User: What surface of the target does this binder cover?

Reply: It covers a largely hydrophobic face of a helix, along with neighbouring strands and a loop, on a bacterial DUF1064 domain-containing protein. The binder is an 84-residue minibinder. Every structure and binding verdict here comes from computation, not experiment.

User: These are the sequences.

Target: MSKYFNVKTELHGVTFASQKEAGRYQELLWMQRAGFVRNIELQPRYDLVVNGKKCGFYKADFRYEDAKTGNAVVEDVKNENTRTAVFALKKKLVKALYDIDIVEVY

Starting binder: SEEGRYERDLAIAEKLVKLMIEFIMNDDLKSERRLVREMRKYSREDRERLVRMVDPRVVPVMLEDIPYMEGVIAELDATGEDGQ

The predicted pose of the binder on its target:
């Protein structure tokens, strides 16, 4: 077994693939109690439909509403490692299809 | 015929888009090599025209010059094949 296994973490009855993801969820819950965000959604899915055909899907870590602006925020929790060229393409694709700017959370 | 050429162009365009999405979703060298091999058959201008036939929204993604892809292009030119 590699020491690089992500440690599954349960928080409020939800199991996350890593401690970072669980930690971010806790932060979002605090922000929600404080009135900064609302409608926190876990693992939102975005179908990648091109020319009427589903070509796959993208699953983010979180989506919520910024309470001040009403805008949706979509987040991916990332490790500190270098931002990959593939992730940059994924962001551009999701922006092109859904007009969403994915927020990277480290 | 023009109809036949249109259908062939549409098929090429759909293949390019599908290969790009496969690369983005799988994020592995095999899918990237398949994408680059197909992309390199066509000029940037032709790829733009073809992808726009399918979905203009993804044109900027398909035309993105990513240093990672340039590295794979150079690698493929140097070796000539994937699967090495």
């Amino acid at each position: 077994m590699s020491k690089y296994f992500n440690v599954k973490t349960e928080l409020h009855g939800v199991t996350f693939a890593s401690q970072k993801e669980a930690g971010r969820y806790q932060e979002l819950l605090w922000m929600q109690r404080a009135g900064f965000v609302r409608n926190i959604e876990l693992q939102p899915r975005y179908d990648l439909v091109v020319n009427g055909k589903k070509c796959g899907f993208y699953k983010a870590d979180f989506r919520y509403e910024d309470a001040k602006t009403g805008n949706a925020v979509v987040e991916d929790v990332k490790n500190e490692n270098t931002r990959t060229a593939v992730f940059a393409l994924k962001k551009k694709l999701v922006k092109a299809l859904y007009d969403i700017d994915i927020v990277e959370v480290y | 015929s023009e109809e036949g050429r249109y259908e062939r162009d549409l098929a090429i365009a759909e293949k390019l888009v599908k290969l790009m999405i496969e690369f983005i979703m799988n994020d592995d060298l095999k899918s990237e090599r398949r994408l680059v091999r197909e992309m390199r058959k066509y000029s940037r201008e032709d790829r733009e025209r073809l992808v726009r036939m399918v979905d203009p929204r993804v044109v900027p993604v398909m035309l993105e010059d990513i240093p990672y892809m340039e590295g794979v292009i150079a690698e493929l030119d140097a070796t000539g094949e994937d699967g090495q």

The first round combines the binder mutations F23N and V61R. What happens?

Reply: Binder F23 rests on target V86, and binder V61 on target K92 and L93. The variant scores far below the start, which remains the running best. No reliable complex is predicted. Both mutations put polar groups against greasy surface, and arginine may also repel K92, but their effects can't be separated.

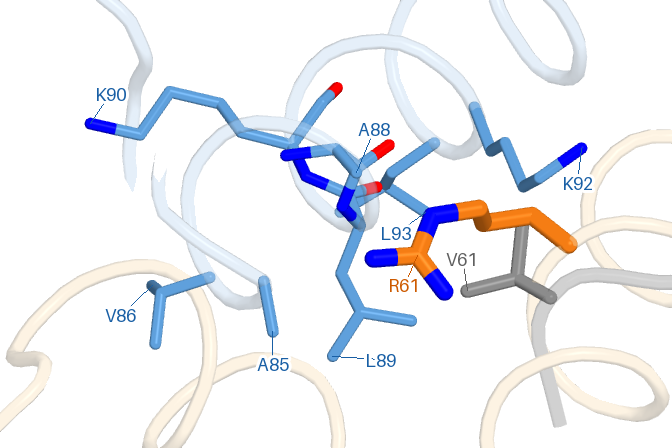
V61R laid onto the earlier design's pose near target L89, K92 and L93, with the old side chain gray, the new one orange and target residues blue. Throughout, dashed lines are the polar contacts of just the one model drawn; the text counts only contacts that most of the models share.

User: What about E64Y?

Reply: E64 lies against target L89 and forms a salt bridge with K92. Predicted affinity is lower, so the mutation is dropped. Tyrosine only grazes K92, the binder shifts, and its E14 loses links to target N51 and K53. Giving up the charge pair probably costs more than a few new contacts repay.

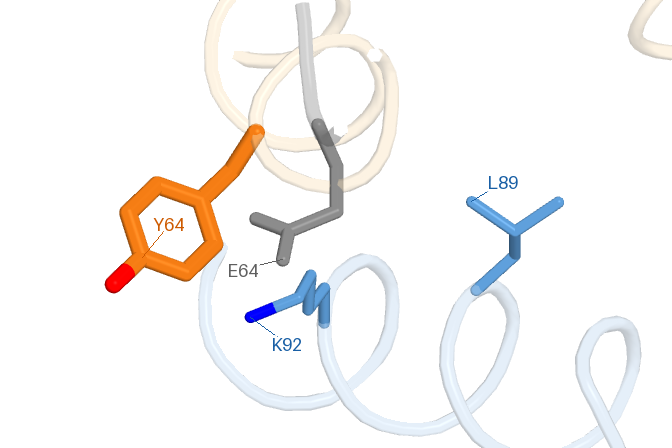
E64Y beside target L89 and K92.

User: How do D27T and V61A do together?

Reply: D27, in a binder loop, touches target V86, while V61 meets K92 and L93. This pair scores above the start and becomes the running best. Threonine still touches V86, and alanine keeps only L93. Binder M25 and M62 now reach L93 too, and Y68 reaches V86. A smaller residue at 61 may let the helices settle closer, or V86 may prefer an uncharged neighbour.

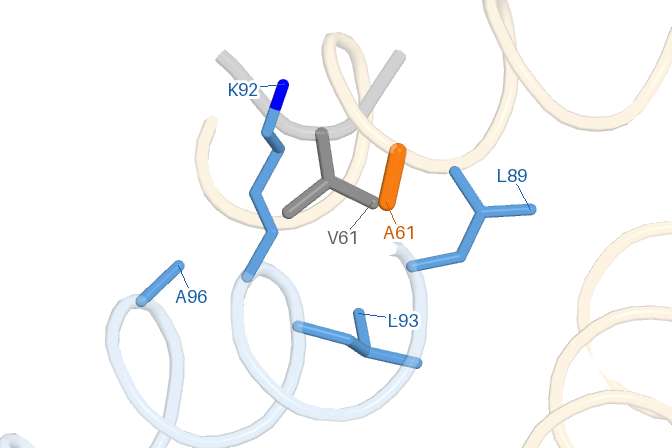
V61A with target L89, K92, L93 and A96.

User: And V58I?

Reply: V58, on the binder's fourth helix, sits against target L93 and L97. The variant scores below the running best and is set aside. Isoleucine touches the same leucines, while binder Y68 loses V86. The extra carbon finds no new partner here, though the contacts don't fully explain the drop.

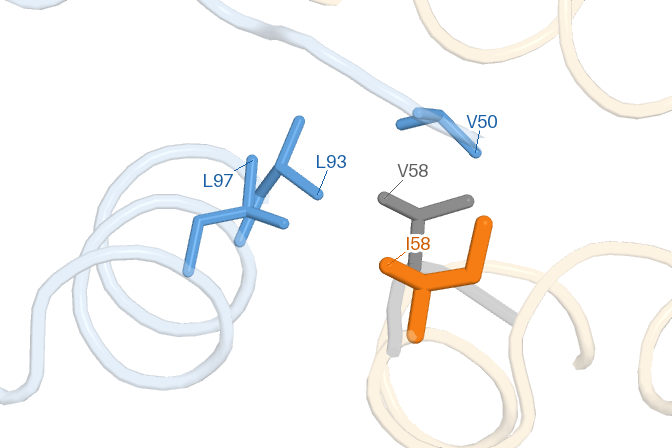
V58I near target V50, L93 and L97.

User: Suppose V58I comes with E22R and D65M.

Reply: V58 has its two leucines, E22 has no steady partner, and D65 lies on target L89. Predicted affinity is higher, and all three mutations carry forward. R22 hydrogen-bonds to the backbone of target C55, I58 adds V50, M65 covers L89, and binder V54's backbone bonds to N51. Methionine plausibly suits a leucine better than aspartate does. Since V58I alone did not help, the gain likely needs one or both of its companions.

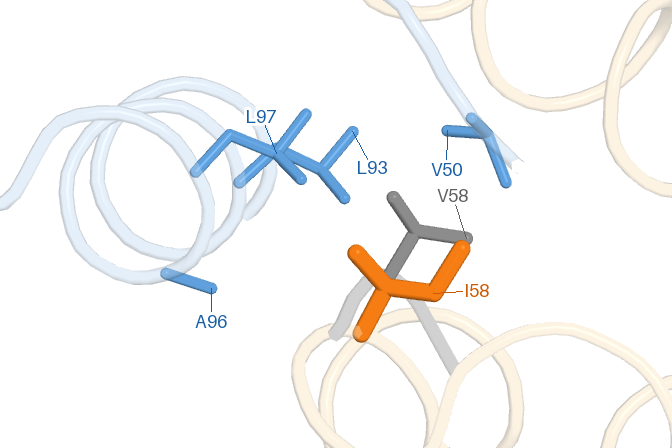
V58I among target V50, L93, A96 and L97.

User: What does R57K do?

Reply: R57 only brushes target V49, A96 and L97. The variant scores about level with the running best, which stays. Lysine still skims A96 and L97, and binder V54 and D55 lose their contacts with N51 and V50. Either long, positive side chain seems acceptable at this edge.

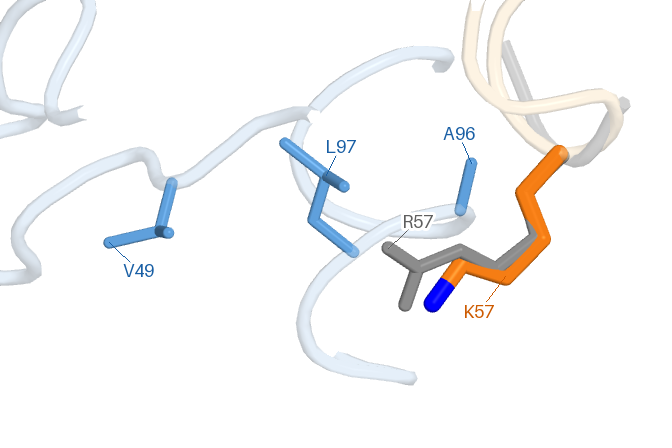
R57K near target V49, A96 and L97.

User: How about I21V, D55S and E64R?

Reply: I21 nestles against target L48 and C55, D55 touches V50, and E64 pairs with K92. Predicted affinity is far lower, and none is kept. V21 trades C55 for L93, S55 makes a backbone hydrogen bond to N51, and binder E14 and V54 lose theirs to that residue. R64 puts positive charge beside K92. That repulsion is a likely culprit, though it isn't tested alone.

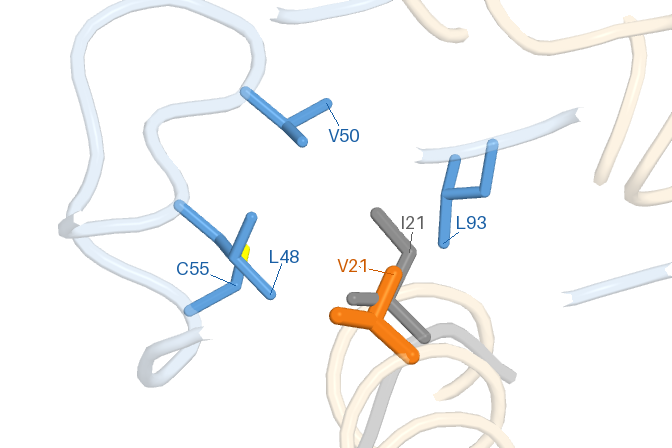
I21V with target L48, V50, C55 and L93.

User: What comes of D55V, R57L and Y68L?

Reply: D55 meets target V50, R57 skims the edge near A96 and L97, and Y68 covers A85 and V86. The trio scores far below the running best and is discarded. The prediction finds no convincing placement for the binder. Losing the broad tyrosine ring could matter, as could making two charged positions greasy.

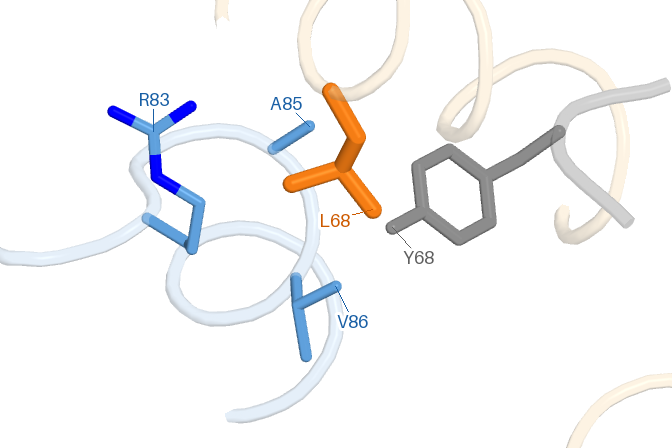
Y68L laid onto the earlier design's pose, near target R83, A85 and V86.

User: And D55G by itself?

Reply: D55 is the binder loop residue lying against target V50. With glycine, predicted affinity is lower, so aspartate stays. G55 hardly reaches N51, binder V54 loses its hydrogen bond there, and I24 loses L93. Glycine may leave the loop too flexible just before the fourth helix.

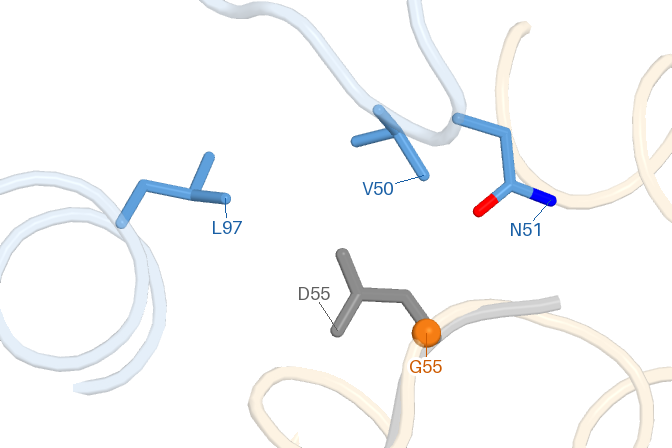
D55G near target V50, N51 and L97.

User: What about K18V with A61I?

Reply: K18 leans on target C55, and A61 on L93. The pair scores below the running best and goes no further. V18 keeps C55, and I61 touches both K92 and L93, but binder E64 no longer nestles against K92. Added bulk at 61 may crowd that lysine, although K18V could share the blame.

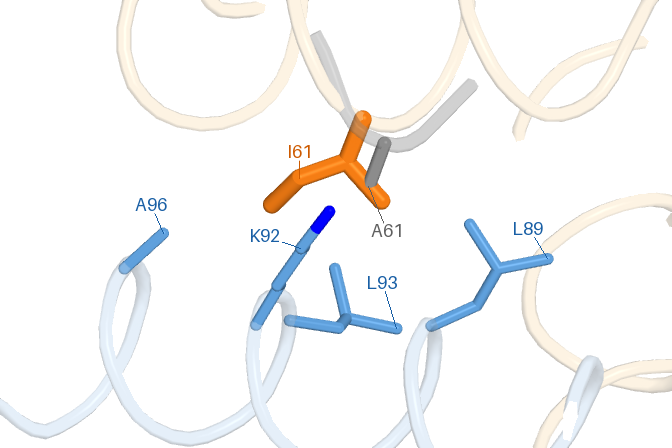
A61I facing target L89, K92, L93 and A96.

User: How does E14L fare?

Reply: E14 hydrogen-bonds to target N51 and forms a salt bridge with K53. Predicted affinity is higher with leucine, making this the running best. L14 rests against N51, binder I24 gains V86, and V54 moves onto V50 while D55 takes over the backbone hydrogen bond to N51. The old polar links may have been worth little in competition with water, and leucine may fit more snugly.

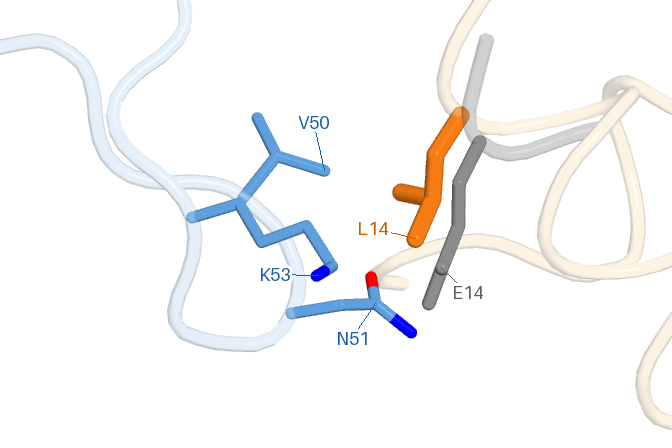
E14L beside target V50, N51 and K53.

User: What happens with L10F and M25E?

Reply: L10 just grazes target N51, whereas M25 reaches in among L48, Y58, K90 and L93. This variant scores below the running best and is dropped. F10 makes fuller contact with N51, but E25 only skims F57, Y58 and K90, and binder M62 loses L93. A carboxylate probably suits this mostly nonpolar hollow poorly, even with K90 nearby.

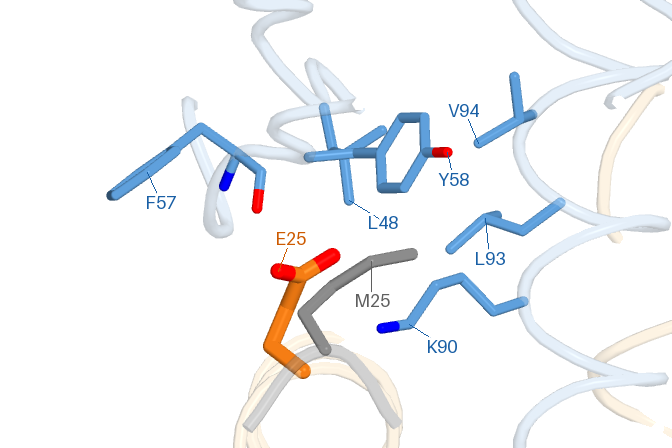
M25E with target L48, F57, Y58, K90, L93 and V94.

User: And V17M with A61M?

Reply: V17 has slight contact with target V50, and A61 sits on L93. Predicted affinity is far lower, so neither is adopted. M17 presses on V50 and M61 spans L89, K92 and L93, yet binder I24, V54 and M62 lose V86, V50 and L93 respectively. The longer side chains may prop the surfaces apart.

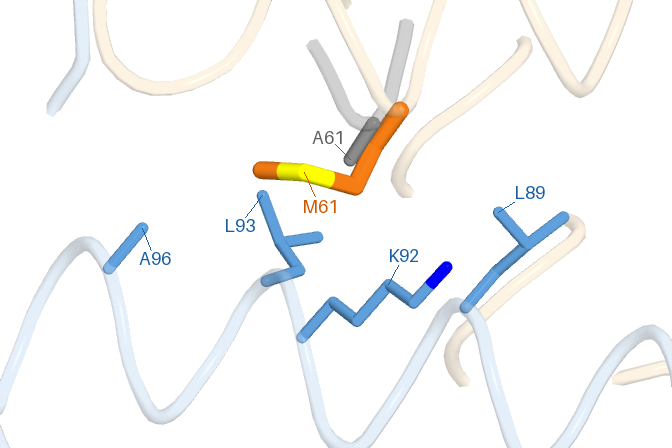
A61M against target L89, K92, L93 and A96.

User: How do F23I and V54L compare?

Reply: F23 covers target V86, and V54 touches V50. Together the mutations score below the running best, which stands. I23 scarcely reaches V86, while L54 keeps V50. Binder R57 gains A96, but L14 loses N51 and M25 loses L48 and L93. Either change of shape could be unseating those hydrophobic contacts.

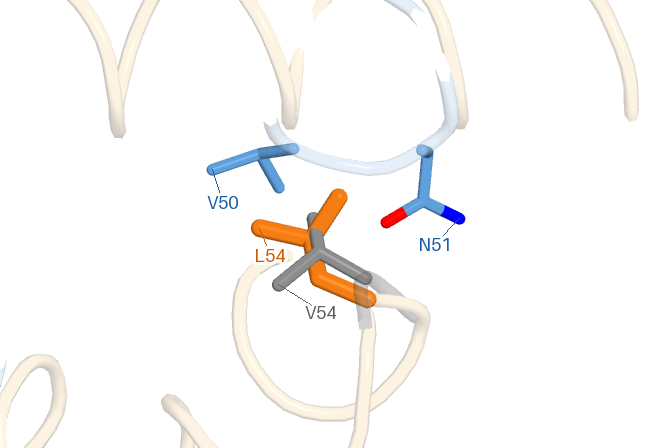
V54L near target V50 and N51.

User: What about R57K with I58V?

Reply: R57 brushes target A96 and L97, and I58 contacts V50, L93 and L97. Predicted affinity is essentially unchanged, and the running best is retained. K57 grazes only A96, while V58 keeps all three partners. Isoleucine's extra carbon thus seems dispensable in this setting.

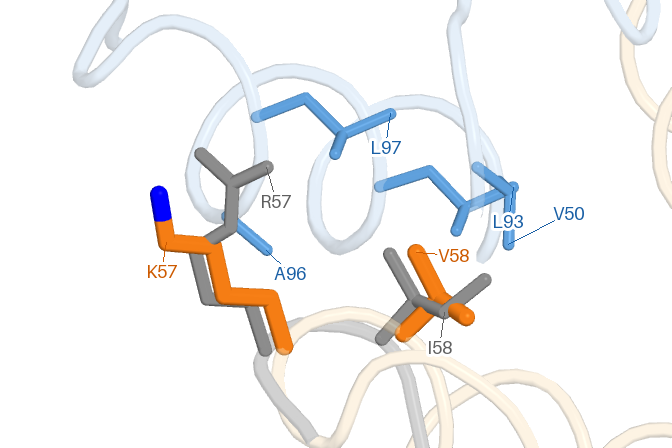
I58V and R57K with target V50, L93, A96 and L97.

User: What do K18R, I24N and M25I give?

Reply: K18 touches target C55. I24 lies among V86, L89, K90 and L93, and M25 among L48, Y58, K90 and L93. The combination scores far below the running best and is abandoned. R18 holds C55, but N24 only skims V86 and K90, and I25 keeps just K90. Binder F23 and T27 also lose V86. A polar residue at 24 and a shorter, branched one at 25 probably hollow out the interface's core.

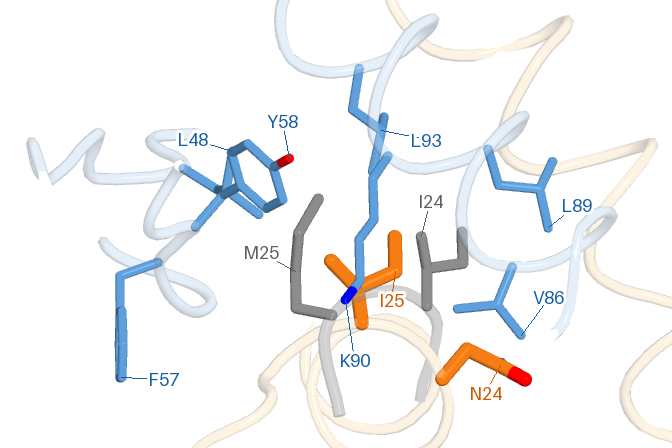
M25I and I24N among target L48, F57, Y58, V86, L89, K90 and L93.

User: And D55E?

Reply: D55 now makes a backbone hydrogen bond to target N51. The variant scores roughly even with the running best and isn't taken up. Glutamate preserves that bond, though binder F23 loses V86. A bond made through the backbone can plausibly tolerate a longer acidic side chain.

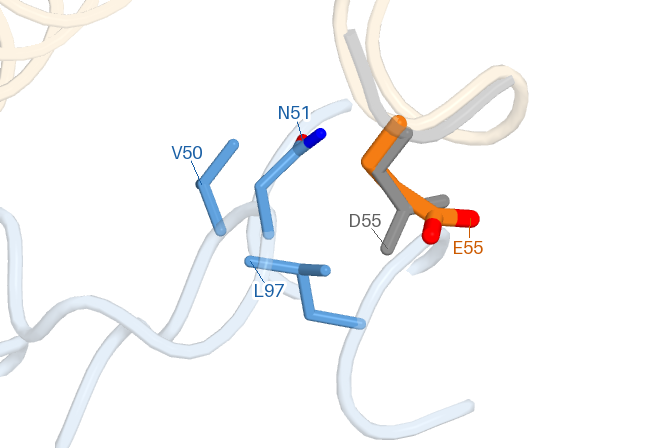
D55E near target V50, N51 and L97.

User: What about L14F with M65K?

Reply: L14 rests on target N51, and M65 on L89. Predicted affinity is far lower, and both mutations are dropped. No dependable binding arrangement emerges. Phenylalanine may be too bulky for the target's loop, and lysine brings charge to a leucine close to K92, but neither is tested alone.

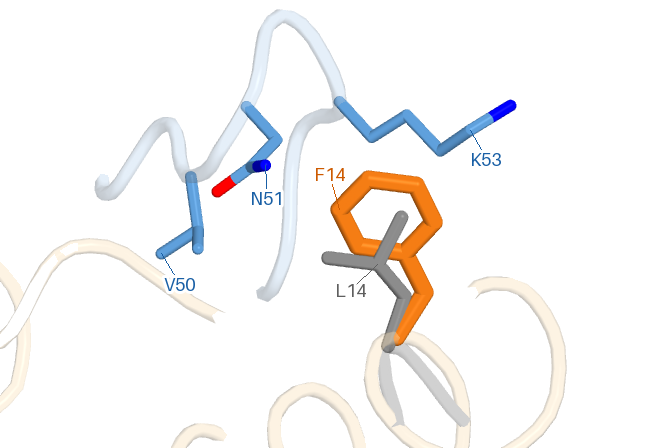
L14F laid onto the earlier design's pose, near target V50, N51 and K53.

User: Which design is best overall?

Reply: The one from the E14L round, carrying E14L, E22R, D27T, V58I, V61A and D65M. It scores far above the start, with a confidently predicted interface.

Its sequence: SEEGRYERDLAIALKLVKLMIRFIMNTDLKSERRLVREMRKYSREDRERLVRMVDPRIVPAMLEMIPYMEGVIAELDATGEDGQ

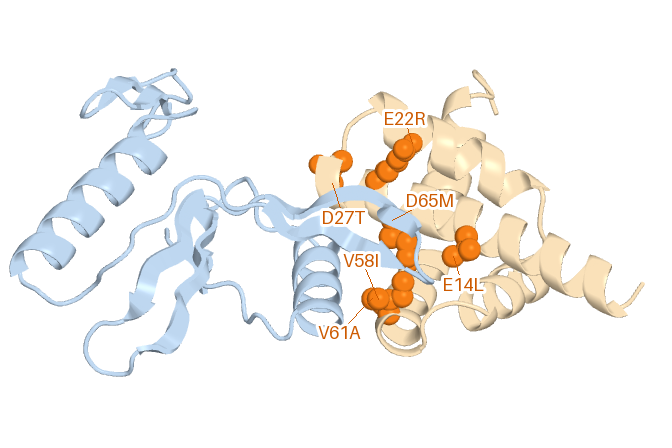
The whole final complex, with the target pale blue, the binder pale orange and side chains that differ from the start as orange spheres.

User: So what does this target want from a binder?

Reply: The predictions favor well-fitted hydrophobic cover over target V86, L89 and L93, extending to L48 and V50. Binder I21, I24 and M25 form the core, with isoleucine or valine at 58 and methionines at 62 and 65. Aromatic F23 and Y68 cover the end at V86, joined by T27. Position 61 appears to do best small, though its mutations always come with others.

Around the rim, the predictions favor glutamate at 64 to pair with target K92, leucine at 14 against N51, and either acidic residue at 55. Arginine and lysine both serve at 57.

They disfavor glycine at 55 and giving up E64's salt bridge. Judging from combined mutations, they also argue against bulk at 61, polar side chains at 23 through 25, and positive charge near K92.